Student: The target is an aromatic compound catabolic protein from Lactobacillaceae: MNAIEYLNISTEKLTAEEVILTMPIRDEVKQPYGIVHGGINALLAETAGSFGANYGLDNTKQVPVGLDIHTHHIAQATEGTLRAIAKPIHAGRQIQTWQIDTFVVETGKHTSSSTLTAMIIPVRR

The starting minibinder is: SDPEEEAYDAVYPLAEEMAKEGATEEEVEAQVIAILKQYGLSDNERTVEAFLLLGDTLLDNFKNQ

Predicted starting complex, target first:
Amino acid sequence: MNAIEYLNISTEKLTAEEVILTMPIRDEVKQPYGIVHGGINALLAETAGSFGANYGLDNTKQVPVGLDIHTHHIAQATEGTLRAIAKPIHAGRQIQTWQIDTFVVETGKHTSSSTLTAMIIPVRR
Amino acid sequence: SDPEEEAYDAVYPLAEEMAKEGATEEEVEAQVIAILKQYGLSDNERTVEAFLLLGDTLLDNFKNQ
């Protein structure tokens, strides 16, 4: 079992221009006061941006590696469904920068804004 | 131009040439670090580790072609 399976992260959309992921807000992702841990926003954002960076790659030849993610937390979330929407800022040949925003589906609350920088590297032969 | 892209563009041909010369991983990693310092990228450990992996992987792949 991996983190994506454990958190029930689902893919709504996976294209070169946009990646949309969702996950349920369960008790396991909350702080003791019932607020979603801010790190969960960053985790979902990095997952969405990484799926975007990986789109169209032959993973027998190349993989993305994350260099950096910066997350600004905005509104708090307590229940419902988190949605991450990832869009490319810059899609160079080897370096890609993605913008990812997370929301609560049911209320439309904007919970975070992130920038991911990823590098495309060859796999060992 | 993005400093990460420029660093990548410097590392790739360097690793190819060093593979032809029979360089070690230690030798290519020293040069990668110098390149990262040149582009102001040496302060982020995750970035440094990713570029070291790039250099090592390229070195190995070029030696095996």

Tutor: Every structure and every effect on binding here is a model's prediction, with nothing measured.

Student: In helix 1, binder E4 rests against target L67 and I95. Tell me if E4Y compromises binding.

Tutor: Yes, predicted binding is badly compromised. The candidate has no reliable placement on the target, so contacts cannot explain why. The start remains the running best.

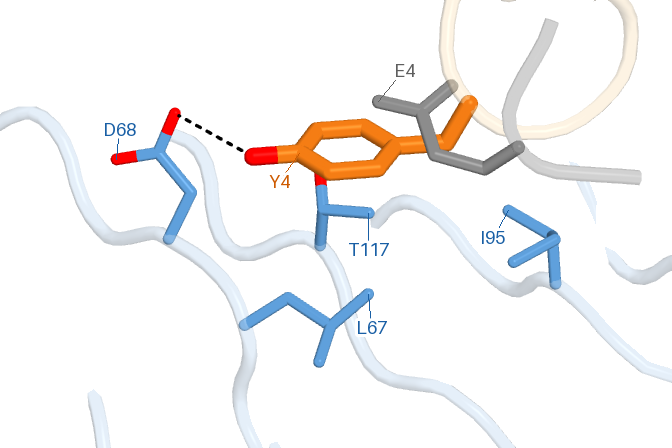
E4Y is shown with target L67, D68, I95 and T117, the old side chain gray, the new one orange and the target's residues blue. Throughout, dashed lines are the polar contacts of just the one model drawn; the description keeps to bonds found in a majority of the models.

Student: In helix 3, binder T57 touches target P122 and R124. Does binding survive T57W intact?

Tutor: No, it is predicted to weaken sharply. No clear bound arrangement emerges; perhaps tryptophan is too bulky beside this target loop.

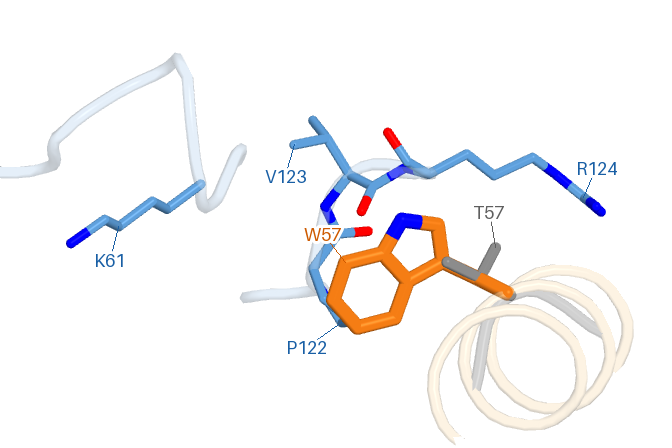
T57W is overlaid on the earlier design's pose, beside target K61, P122, V123 and R124.

Student: Binder F51, also in helix 3, lies against target M119. Would you expect F51Q to loosen the hold?

Tutor: Yes, the modelled hold loosens greatly, and the placement becomes uncertain. A polar amide probably suits methionine less well than an aromatic ring does.

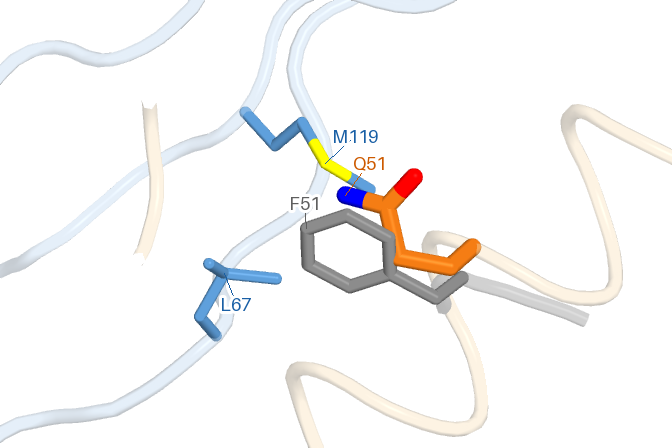
F51Q is overlaid on the earlier design's pose, beside target L67 and M119.

Student: Binder D56, in helix 3, only grazes target R124. Tell me if D56E compromises binding.

Tutor: It doesn't; it strengthens predicted binding, and this candidate becomes the running best. E56 still only grazes R124, but binder T47 gains a hydrogen bond to the backbone of target L67. The benefit may therefore be indirect.

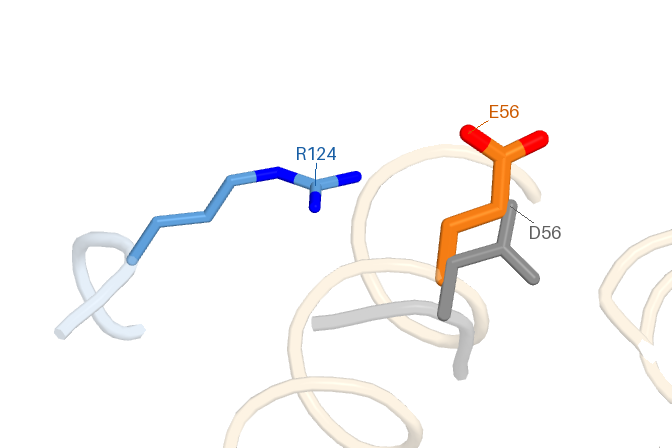
D56E is shown with target R124.

Student: In helix 1, binder E5 hydrogen-bonds to the backbone of target R93 and Q94 and touches I95. Does binding survive E5I intact?

Tutor: No, computed binding falls steeply, with no dependable bound structure. Isoleucine's side chain cannot make those hydrogen bonds, which is the likely cause.

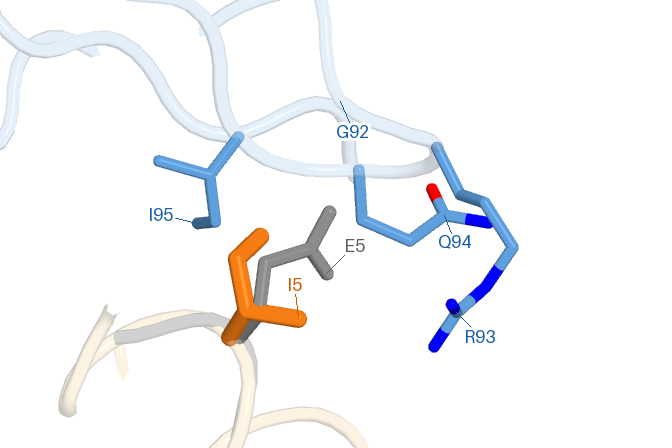
E5I is overlaid on the earlier design's pose, beside target G92, R93, Q94 and I95.

Student: Binder A7, in helix 1, has no lasting contact with the target. Would you expect A7V to loosen the hold?

Tutor: No, it tightens the predicted hold, so V7 joins E56 in the running best. Valine makes no lasting contact either, though binder T47 gains a backbone-to-backbone hydrogen bond with target L67. The substitution might subtly adjust how the binder's helices sit.

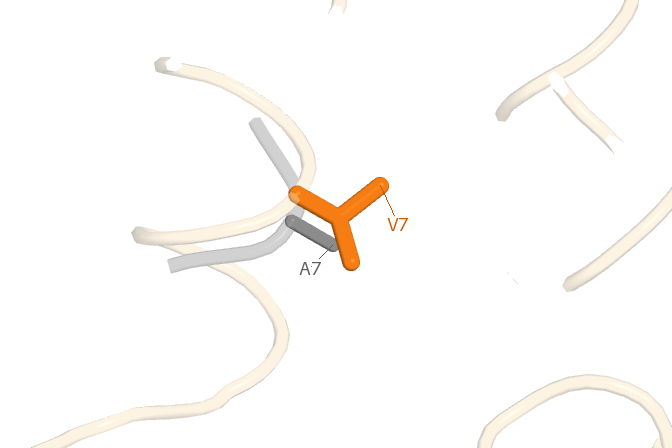
A7V is shown with no target residue close enough to draw.

Student: In this running best, binder E4 still touches target L67 and I95. Tell me if E4Y compromises binding here.

Tutor: It doesn't; predicted binding strengthens, and Y4 is carried forward. Tyrosine keeps both contacts and adds target T117, plausibly covering more of the strand surface. The same substitution fares very poorly in the starting design, so its value seems to depend on E56, V7 or both.

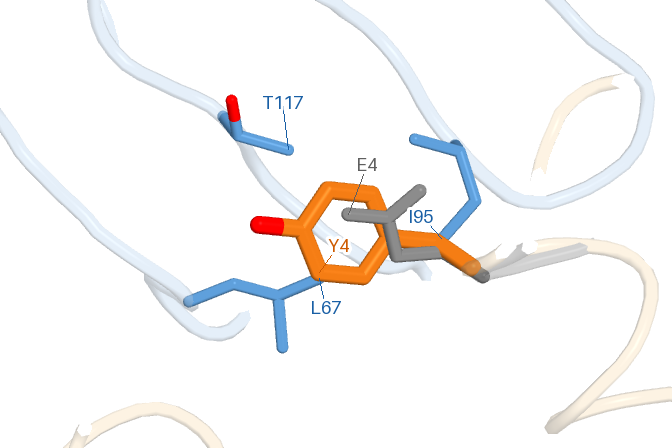
E4Y is shown with target L67, I95 and T117.

Student: Binder E56 now forms a salt bridge with target R124. Does binding survive the reversal, E56D, intact?

Tutor: No, it weakens greatly in the prediction, and the binder has no convincing placement. Aspartate has the same charge but is one carbon shorter, so reach probably matters. E56 stays.

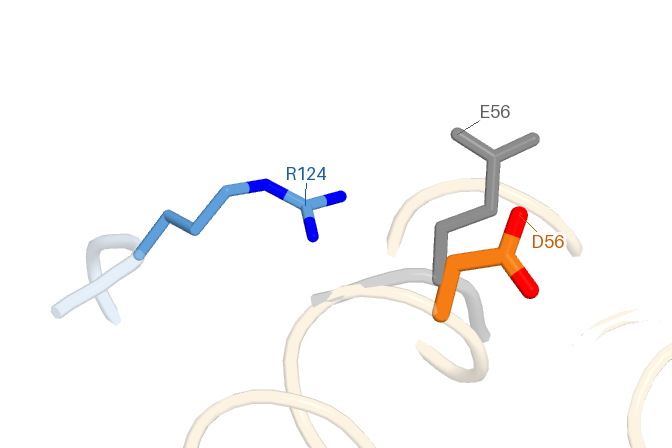
E56D is shown with target R124.

Student: Binder Y4 lies across target L67, I95 and T117. Would you expect Y4W to loosen the hold?

Tutor: Yes, the computed hold is far looser. Tryptophan touches the same residues, and binder N61 even gains contact with target R124, so the contacts don't explain the loss.

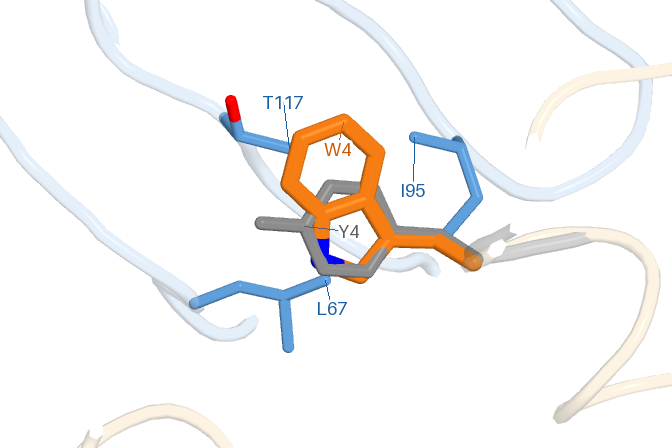
Y4W is shown with target L67, I95 and T117.

Student: Binder E5 now nestles against target R93, Q94 and I95, hydrogen-bonds to their backbone and forms a salt bridge with R93. Tell me if E5L compromises binding.

Tutor: Yes, predicted binding suffers severely. Leucine keeps only the packing against I95, and binder D9 also loses its salt bridge to target R93. Nonpolar contact apparently cannot replace this polar network.

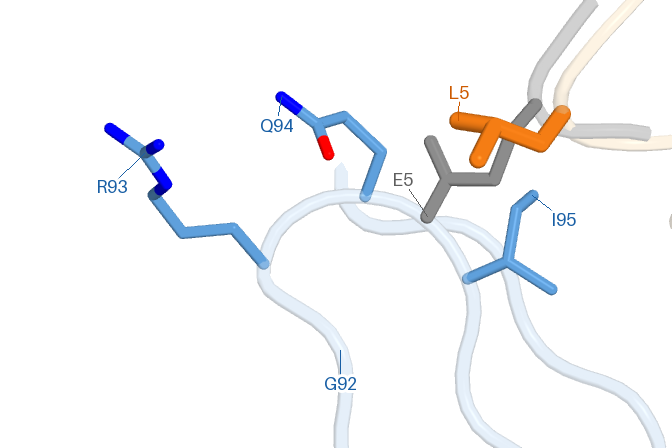
E5L is shown with target G92, R93, Q94 and I95.

Student: In helix 1, binder Y8 leans on target Q94 and M119. Does binding survive Y8N intact?

Tutor: No, modelled binding is much weaker. Asparagine hydrogen-bonds to target Q94 and touches Q94 and I95, but leaves M119, and the binder shifts. Binder Y4 and E5 gain hydrogen bonds to target D68 and H90 respectively, while E5 loses its grip on target R93. The ring may hold the binder in an orientation worth more than those new bonds.

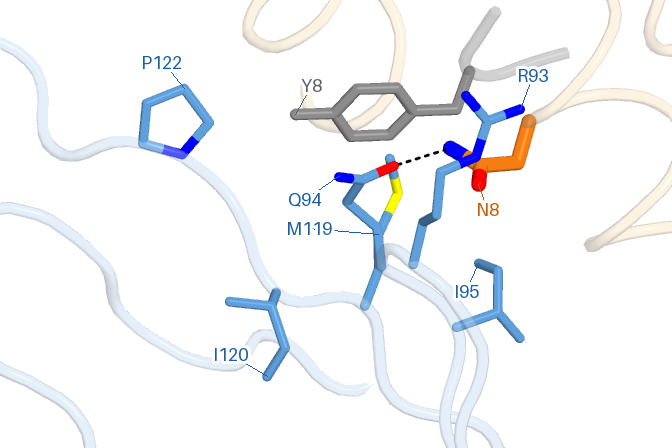
Y8N is shown with target R93, Q94, I95, M119, I120 and P122.

Student: In helix 3, binder N61 hydrogen-bonds to the backbone of target V123 and R125 and rests against R125. Would you expect N61S to loosen the hold?

Tutor: Yes, it is predicted to loosen a great deal, leaving the bound arrangement in doubt. Serine is probably too short to bridge those backbone groups.

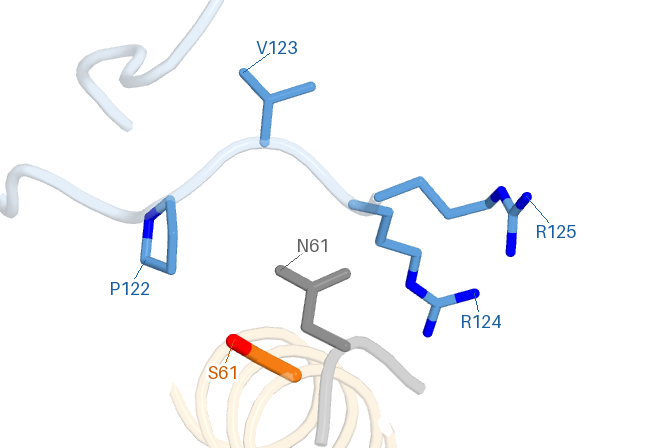
N61S is shown with target P122, V123, R124 and R125.

Student: N44, in a binder loop, hydrogen-bonds to target D68. Tell me if N44W compromises binding.

Tutor: Yes, computed binding drops heavily. Tryptophan finds no steady partner. Binder T47 loses a hydrogen bond to the backbone of target L67, and binder R46 and E5 lose packing against target G66 and Q94 respectively. The bulk likely disturbs the fit along the target strand.

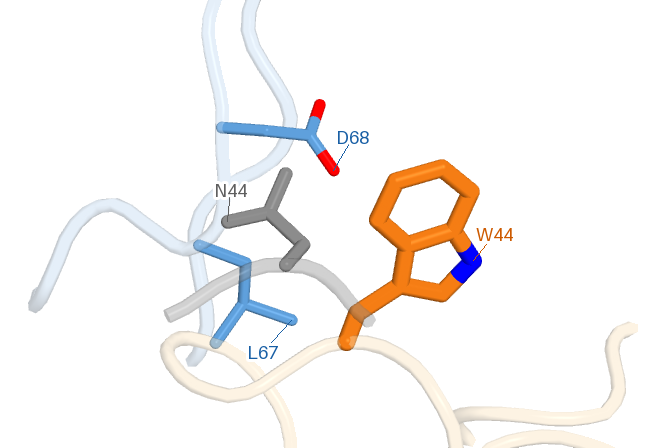
N44W is shown with target L67 and D68.

Student: E5D keeps the charge with which binder E5 engages target R93, Q94 and I95. Does binding survive it intact?

Tutor: No, predicted binding is far weaker. Aspartate touches only I95, without the hydrogen bonds or salt bridge. Together with isoleucine and leucine, it suggests that this position needs both glutamate's carboxylate and its length.

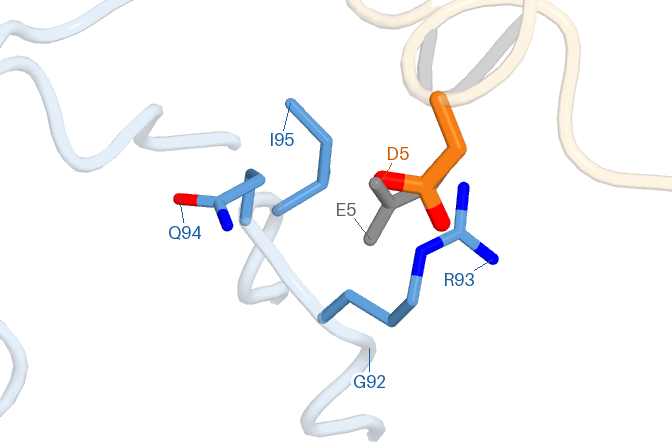
E5D is shown with target G92, R93, Q94 and I95.

Student: D2, in a binder loop, just brushes target I95. Would you expect D2E to loosen the hold?

Tutor: No, the modelled hold is about the same. Glutamate makes no steady target contact, so the position probably contributes little. The running best keeps D2.

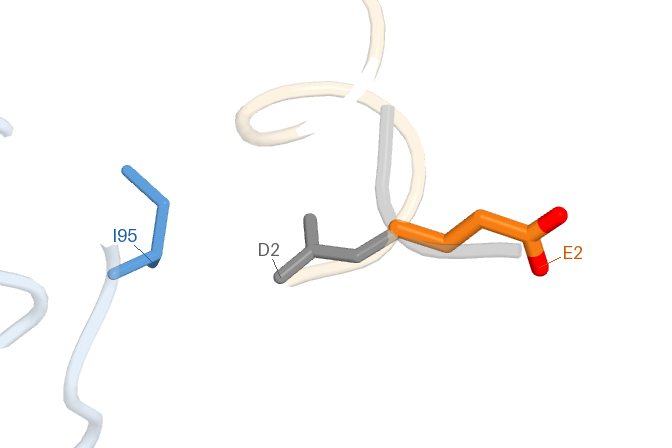
D2E is shown with target I95.

Student: Binder F51 now sits against both L67 and M119 of the target. Tell me if F51Y compromises binding.

Tutor: No, predicted binding is essentially intact, though no better, so F51 stays. Tyrosine keeps both contacts. Set beside glutamine, it suggests that a polar group is tolerated as long as the ring remains.

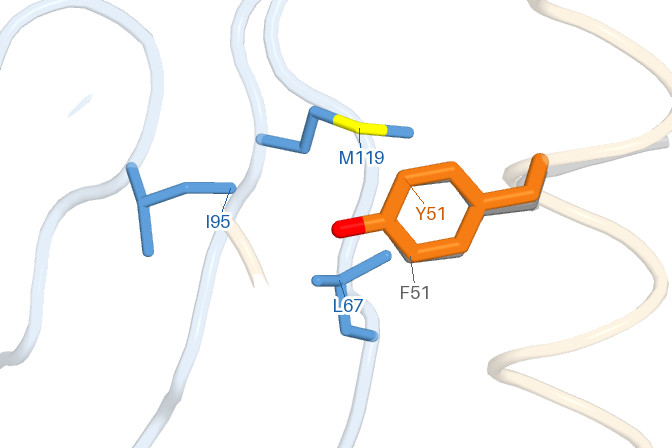
F51Y is shown with target L67, I95 and M119.

Student: Which candidate is best overall?

Tutor: The one carrying E4Y, A7V and D56E, which is predicted to bind far better than the start: SDPYEEVYDAVYPLAEEMAKEGATEEEVEAQVIAILKQYGLSDNERTVEAFLLLGETLLDNFKNQ

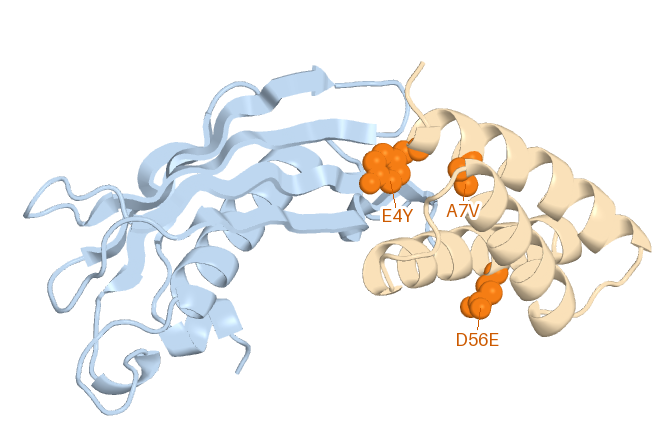
The whole final complex is shown with the target pale blue, the binder pale orange and the side chains that differ from the start as orange spheres.

Student: What does this target want from a binder?

Tutor: The predictions favor aromatic side chains over the target's strands, around L67, I95, T117 and M119. That means tyrosine at binder position 8, phenylalanine or tyrosine at 51, and tyrosine at 4 when V7 and E56 are present. Binder L53 and L54 add nonpolar contact with target I121, though no substitution tests them.

Around that patch, they favor polar side chains with enough reach: binder E5 for target R93 and the nearby backbone, binder E56 for target R124, binder N44 for target D68, and binder N61 for the backbone of target V123 and R125.

They disfavor shortening the binder's side chains at 5, 8, 56 or 61, isoleucine or leucine at 5, glutamine at 51, and tryptophan at 4, 44 or 57.